The binder covers a largely hydrophobic surface of a bacterial YCII-related domain-containing protein, where methionine-rich helices meet strands and a loop of small residues. Every effect on binding described here is a prediction drawn from modeled structures, and neither the effects nor the structures have been measured.

Target sequence: MKKFMVLYMASGAEFEKMMKNSTPEQQKKGMDAWMKWMNDHKKSIVEGGAPLGKTKRVDAKGASNTKNEVGGYSVVQAESHDAAAKLFGKEHPHLQMPGAWVEILEVMPVPGM

Starting design, a 69-residue minibinder: RRFSFFFQMPAAQIALALEAGGGDEALERLERVAESGDEEELRELLEELDRSVDDPNLKELLRSMLRMF

Predicted starting complex, target first:
Amino acid sequence: MKKFMVLYMASGAEFEKMMKNSTPEQQKKGMDAWMKWMNDHKKSIVEGGAPLGKTKRVDAKGASNTKNEVGGYSVVQAESHDAAAKLFGKEHPHLQMPGAWVEILEVMPVPGM
Amino acid sequence: RRFSFFFQMPAAQIALALEAGGGDEALERLERVAESGDEEELRELLEELDRSVDDPNLKELLRSMLRMF
Repeated sequence: MKKFMVLYMASGAEFEKMMKNSTPEQQKKGMDAWMKWMNDHKKSIVEGGAPLGKTKRVDAKGASNTKNEVGGYSVVQAESHDAAAKLFGKEHPHLQMPGAWVEILEVMPVPGM
Repeated sequence: RRFSFFFQMPAAQIALALEAGGGDEALERLERVAESGDEEELRELLEELDRSVDDPNLKELLRSMLRMF
């Protein structure tokens, strides 16, 4: 099994409008879809993850407030990068939103110590 | 007052933990709050759950969500 960092990406005005305009029914439906996805893939989920908030950038010149497209994360395990990608079908609640996608990065093992 | 789509993911994790632990009444309340989308009701429910549950993993998840308010 290989480990993968999953970043829940979101961008654009349409995504922001959907977040502001969601109905109570859509909120419940989204929670139910997350429950189903997590239950269906419980063996593959290493960490259920969390939403991610404001971004502070630190470089050689100091700290500043910034933005990026990352809105949350999970950690999964799978046999391959392609197998990890298949965990995120069209039924995944994040992928049903306009302006949303996921990025799946292999967590590389640290060689020896 | 509506909680964001990103709260749906941790709310689902809490719901699954409550379901596994036999917390049917608390689960029903969480589902109603999710349907209403009321941030104040969600915060109040999470605070009540934090006081009543003993599972340290569930407590940490609840506290993690409370920090987002």

The binder's first helix supplies most of the interface. Its Phe5, Phe6 and Met9 meet aromatic and other nonpolar target residues, while its Ala12, Ala15 and Leu16 line up along the target helix bearing Trp34, Met35 and Met38. The binder's second helix lies beside target Lys28, Met31 and Asp32. Each trial is compared with the working design, the best one so far.

Trial 1 introduces A15M and L30E, which make for a much worse predicted binder against the target. Binder Ala15 rests on target Met35, whereas Leu30, in the binder's second helix, has no steady partner on the target. The variant cannot be placed with confidence, so any cause is inferred: methionine may crowd the target helix, or glutamate may disturb the binder's own hydrophobic packing. Neither mutation is kept.

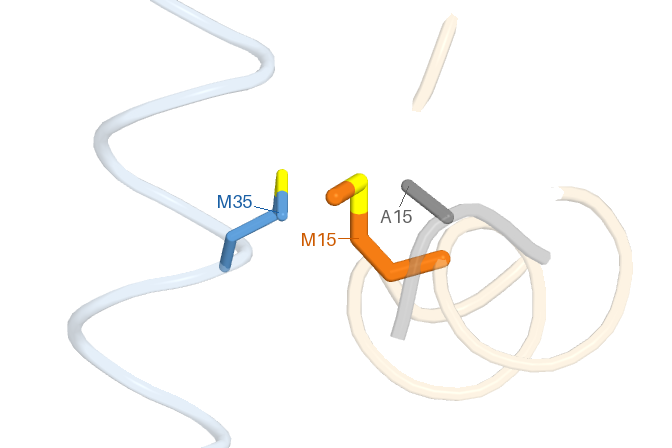
A15M beside target Met35, with the variant laid onto the earlier pose, the old side chain in gray, the new one in orange and the target residue in blue. Only one of the repeated predictions is pictured each time, with dashes for its possible hydrogen bonds; the description keeps to bonds found in a majority of the models.

Trial 2 examines R2Q and Q8T, and the prediction is little change in binding. Binder Arg2 gives up a hydrogen bond to the backbone of target Ser22, and its replacement only grazes the target. Binder Thr8 trades the glutamine's hydrogen bond to target Gln27 for packing against Gln27 and Met31, while staying on Gly30. Those hydrogen bonds appear replaceable, and the starting design remains the working design.

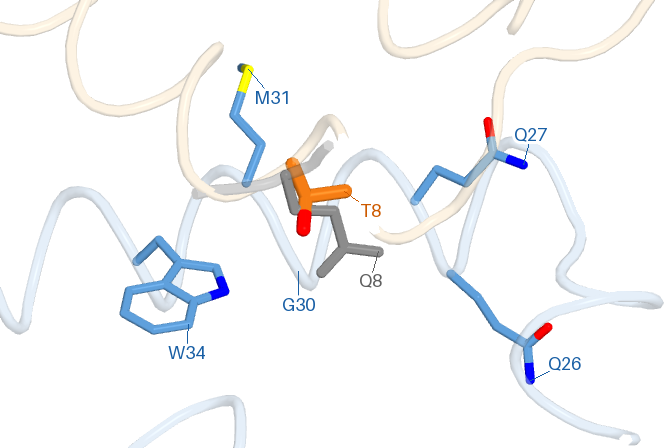
Q8T with target Gln27, Gly30 and Met31.

With Q8Y and A34W in trial 3, the predicted affinity stays about where it was. Binder Tyr8 loses the hydrogen bond to target Gln27 but reaches target Trp34. The new tryptophan keeps the alanine's contact with target Met31 and adds packing and a backbone hydrogen bond at Gln27, while binder Ala11 loses Met31. Gains and losses may cancel, and the pair is not adopted.

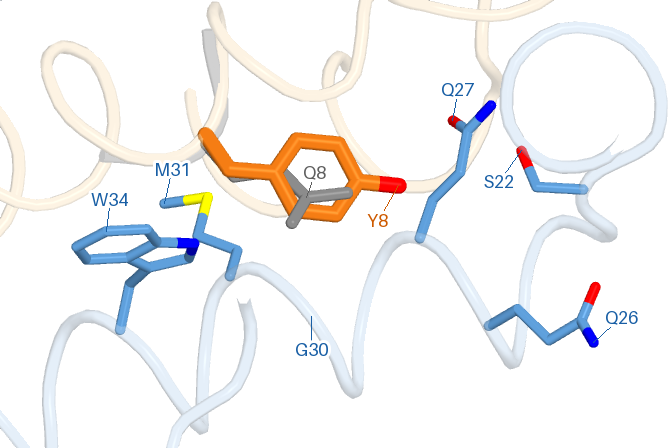
Q8Y with target Gln27, Gly30 and Trp34.

In trial 4, M9Y and E35Q are predicted to make for a worse binder. Binder Met9 sits among target Tyr8, Trp34, Gly49 and Ala50, and binder Glu35 lies against target Lys28. No reliable arrangement emerges for the variant. A rigid ring may fit poorly where a flexible methionine lay, and removing a negative charge near the lysine could also contribute. Both mutations are dropped.

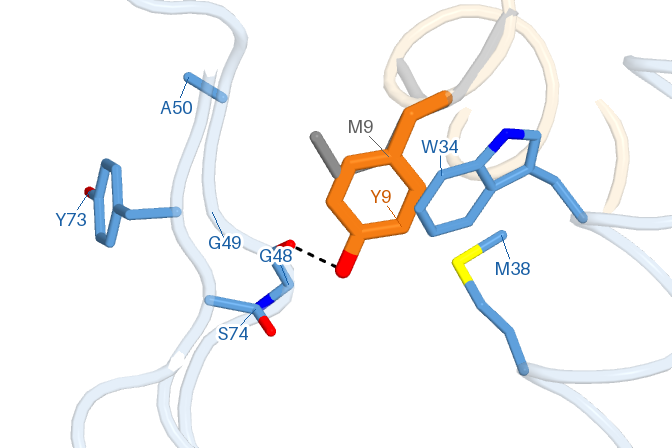
M9Y among target Trp34, Gly49, Ala50 and Tyr73.

Trial 5 tests A15I and E35W, for which the prediction is reduced binding. The original residues touch target Met35 and Lys28, respectively, but the variant's position is too uncertain to assign contacts. Added bulk at binder position 15 again accompanies a loss, which suggests limited room, although the tryptophan could equally be responsible. The working design is unchanged.

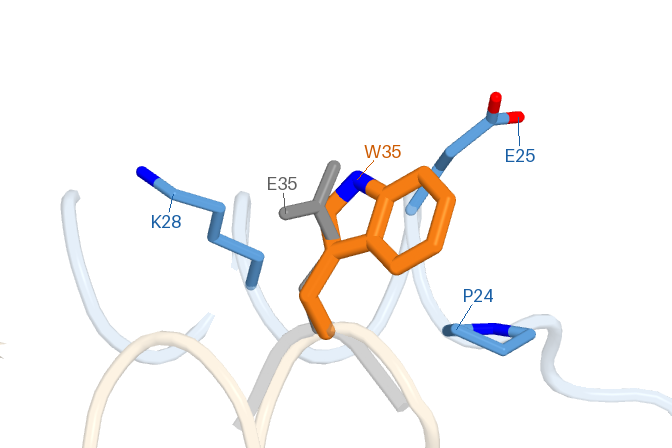
E35W near target Pro24, Glu25 and Lys28.

With M9A and Q13N in trial 6, the computed affinity falls. Binder Gln13 lies against target Met38 and Gly48 and hydrogen bonds to the backbone of Gly49, next to the site that binder Met9 fills. The variant has no dependable modeled complex. Plausibly alanine leaves that site underfilled, or asparagine, one carbon shorter than glutamine, cannot reach the backbone. The pair is discarded.

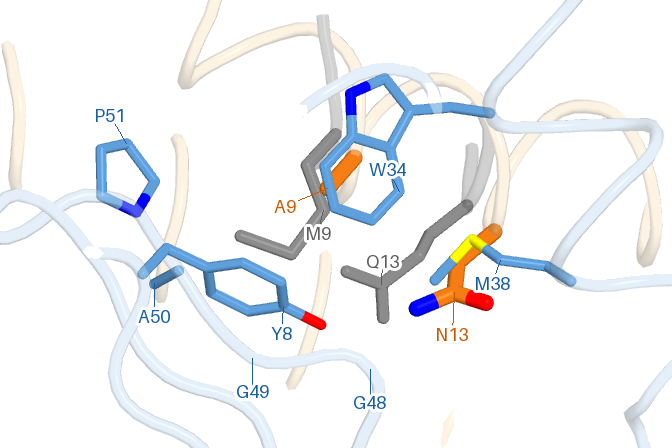
M9A and Q13N with target Tyr8, Trp34, Met38 and Gly49.

Against the target, M9T and A12F in trial 7 make for a far worse predicted binder. Binder Ala12 lies directly against target Trp34 and Met35, where a phenyl ring may not fit. Threonine is also shorter and more polar than the methionine it replaces. Without a trustworthy placement, these explanations remain conjecture, and neither mutation is retained.

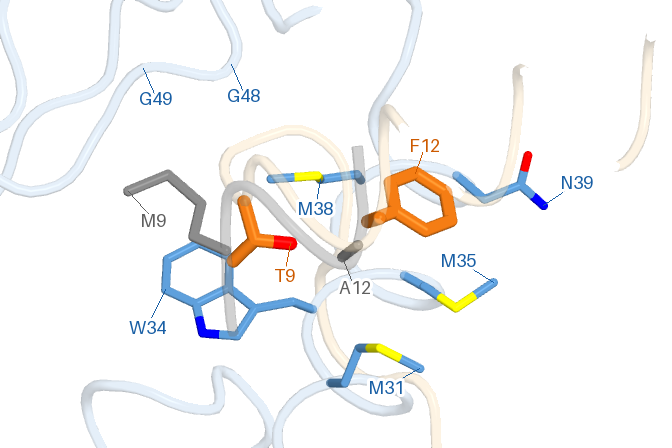
M9T and A12F, with the variant laid onto the earlier pose, near target Trp34, Met35, Met38 and Gly49.

Trial 8 examines Q13V and E35R, and the prediction is sharply reduced binding. Valine cannot form the side-chain hydrogen bond that binder Gln13 makes to target Gly49, and arginine would put a positive charge near target Lys28. Either could explain the loss, but the variant's contacts cannot be established. The starting design stays in place.

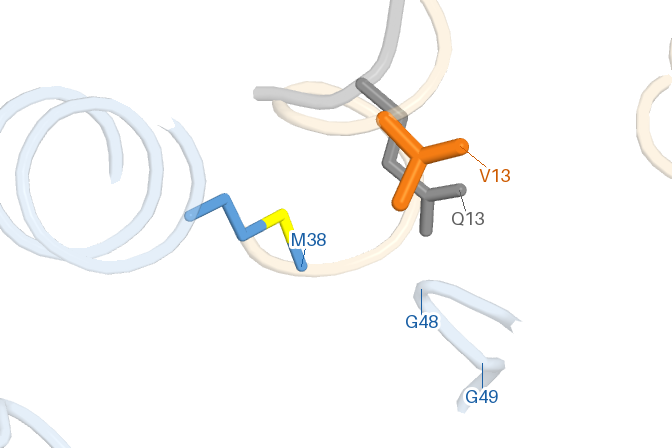
Q13V with target Met38, Gly48 and Gly49.

With F5Y and A34V in trial 9, the predicted affinity rises. Binder Phe5 contacts target Met18, Ser22, Gln27 and Met97. The tyrosine keeps Met97 but otherwise lies against target Phe15, Met19 and His94, forming a hydrogen bond to the histidine. Binder Val34 retains target Met31 and adds Gln27. Either the reseated ring or the fuller packing of the second helix may help, and both mutations enter the working design.

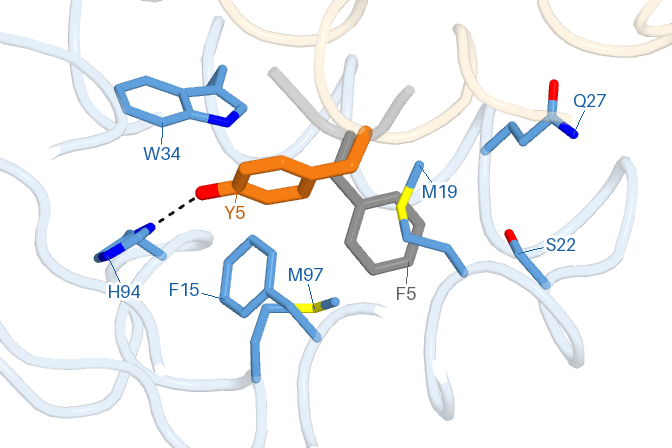
F5Y among target Phe15, Met19, His94 and Met97.

In trial 10, F3W and Q8A make for a better predicted binder. Binder Phe3 has no steady contact in the working design, whereas Trp3 leans on target Gln27 and hydrogen bonds to it through the backbone. Binder Ala8 covers target Gly30 and Met31, as the glutamine now does. Elsewhere, binder Tyr5, Ala12 and Val34 gain target Trp34, Met31 and Lys28, respectively. A smaller side chain opposite the glycine may let the helices settle closer, though its effect is not isolated. Both mutations are carried forward.

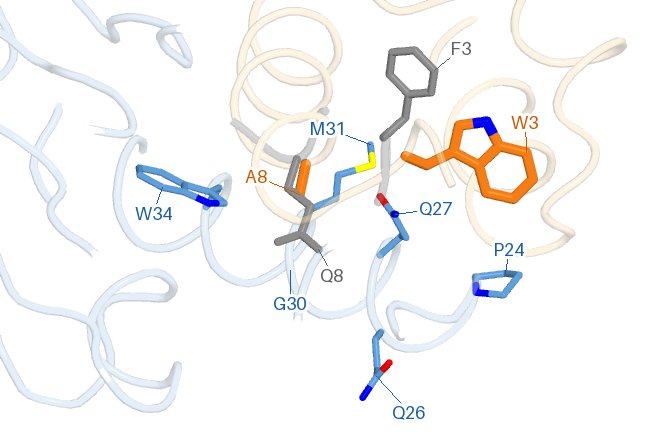
Q8A and F3W with target Pro24, Gln27, Gly30 and Met31.

Trial 11 tests A15G and L16V, for which the prediction is enhanced binding. Binder Gly15 only brushes target Met35, on which the alanine rested, and binder Val16 keeps the leucine's contacts with target Met35 and Met38. Binder Glu19 gains a hydrogen bond to target Asn39 and binder Leu27 reaches target Met35, although binder Trp3 loses its packing on target Gln27. Trimming this face plausibly lets neighboring residues approach the target, consistent with the losses in trials that enlarged position 15. The pair joins the working design.

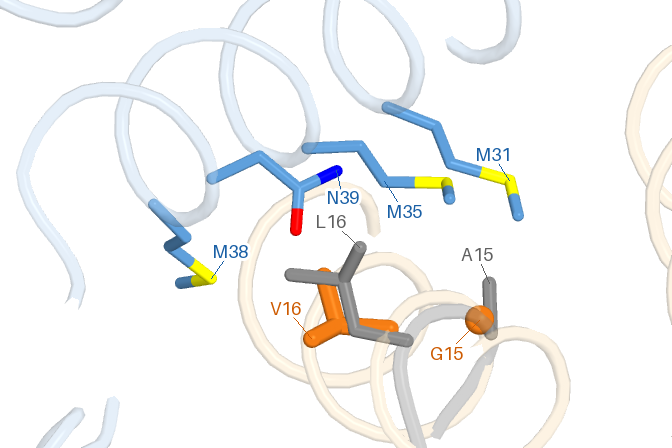
L16V and A15G with target Met35, Met38 and Asn39.

With A11L and E31K in trial 12, the modeled affinity rises. Binder Leu11 offers a larger nonpolar side chain to the same target residue, Met31. Binder Glu31 sits close to the like charge of target Asp32; lysine instead forms a salt bridge with it, keeps the contact with target Lys28 and adds Met31, which binder Val34 loses. Turning repulsion into attraction is a likely contributor, though the leucine may share the credit. Both mutations are kept.

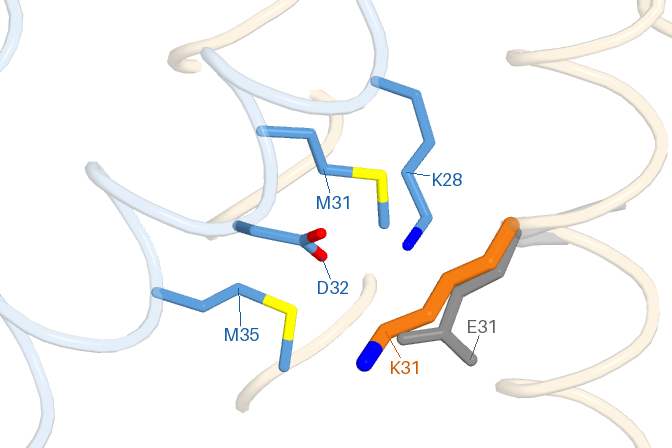
E31K with target Lys28, Met31 and Asp32.

Against the target, Y5A and A12E in trial 13 are expected to make for a much worse binder. Binder Tyr5 covers target Met19, His94 and Met97, and binder Ala12 is now surrounded by target Met31, Trp34, Met35 and Met38. The variant finds no convincing position on the target. Losing the ring may cost some packing, and forcing a carboxylate into a tight nonpolar site is probably costly. The pair is rejected.

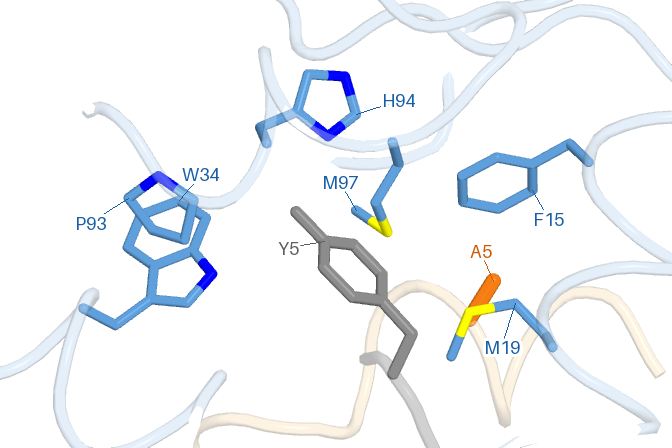
Y5A with target Met19, His94 and Met97.

Trial 14 examines S4Q and Y5R, and the prediction is essentially unchanged binding. Binder position 4 scarcely meets the target with either side chain. Binder Arg5 only skims target Met19, giving up the tyrosine's packing, while binder Ala8 gains a backbone hydrogen bond to target Gln27. The contacts do not readily explain this tolerance. It suggests that the ring is dispensable and that A12E may be the more damaging mutation in trial 13. The working design keeps Ser4 and Tyr5.

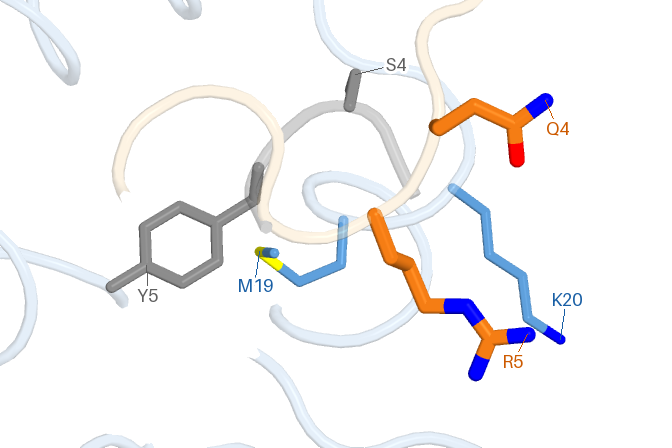
Y5R and S4Q near target Met19 and Lys20, with the old binder laid onto the new pose.

With R1S and F6Y in trial 15, the predicted affinity holds roughly level. Binder Arg1 has no stable contact, and serine merely grazes target Lys20. Binder Tyr6 stays on target Pro51 but exchanges the phenylalanine's contacts with Phe15 and Gly71 for Met19. Either aromatic residue appears acceptable here, and the mutations are not taken up.

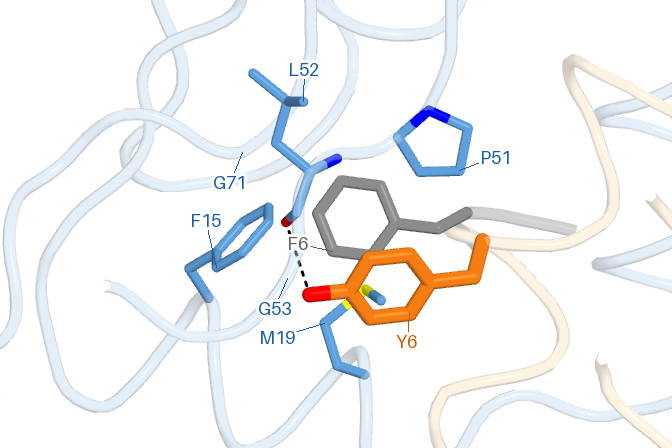
F6Y with target Phe15, Met19, Pro51 and Gly71.

In trial 16, M9Q and E35D make for a worse predicted binder. Binder Gln9 keeps target Trp34 and Ala50 and hydrogen bonds to the backbones of Gly48 and Tyr73, but loses the methionine's packing on Tyr8 and Gly49. Binder Asp35 touches target Lys28 as the glutamate does. The new hydrogen bonds may not repay the burial of a polar amide, an inference that fits the losses accompanying the other replacements of binder Met9. Neither mutation is kept.

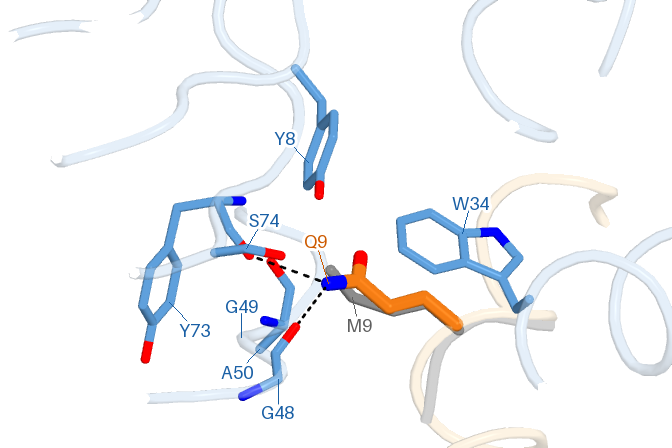
M9Q among target Tyr8, Trp34, Gly48 and Tyr73.

Trial 17 tests L27F and K31E, for which the prediction is reduced binding. Binder Phe27 rests on target Met35, as the leucine does. Binder Glu31 forms a salt bridge with target Lys28, but loses target Met31 and again faces the negative charge of Asp32. Binder Glu19 also loses its hydrogen bond to target Asn39. The result agrees with a preference for lysine at binder position 31, although the phenylalanine may contribute. The working design stands.

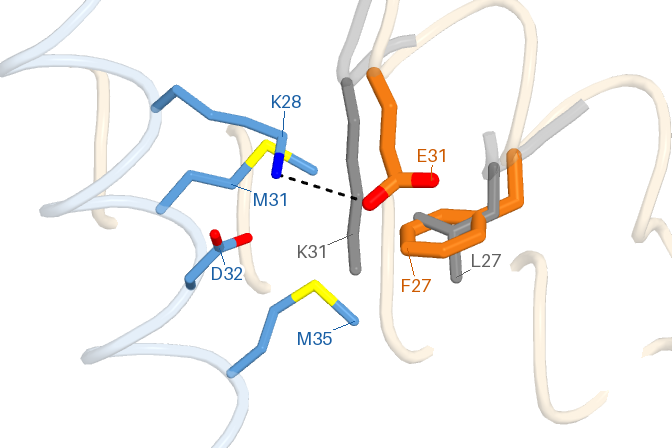
K31E and L27F with target Lys28, Met31, Asp32 and Met35.

The best design overall comes from trial 12 and carries F3W, F5Y, Q8A, A11L, A15G, L16V, E31K and A34V. It is predicted to bind far better than the starting design, and its interface is modeled with confidence.

Final sequence: RRWSYFFAMPLAQIGVALEAGGGDEALERLKRVVESGDEEELRELLEELDRSVDDPNLKELLRSMLRMF

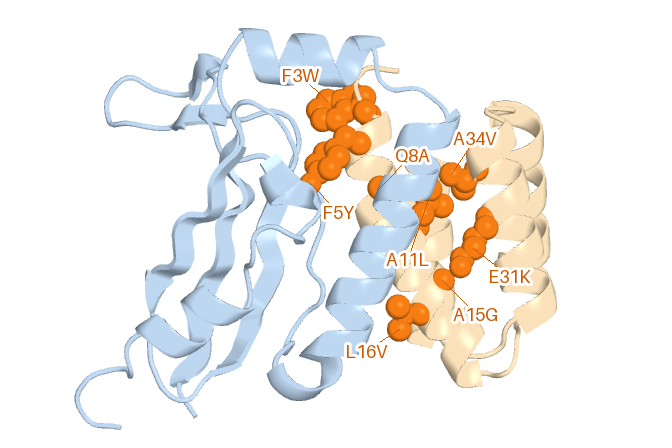
The whole final complex, with the target in pale blue, the binder in pale orange and the side chains that differ from the start as orange spheres.

Because the mutations come in pairs, preferences at single positions are inferences. The predictions favor a first helix with flexible, nonpolar Met9 against target Tyr8 and Trp34, an aromatic residue at position 6 on target Pro51, and Gln13 reaching the backbone of target Gly49. Binder Tyr5 adds packing but appears replaceable. Along the target helix from Gly30 to Met38, they favor the binder's compact Ala8, Ala12, Gly15 and Val16, flanked by Leu11 on target Met31 and Glu19 at target Asn39. On the second helix, they favor Lys31 opposite target Asp32, with Leu27 on target Met35 and with Val34 and Glu35 beside target Lys28. They disfavor variants that replace binder Met9, Gln13 or Glu35, add bulk at positions 12 or 15, or place a negative charge at positions 12, 30 or 31.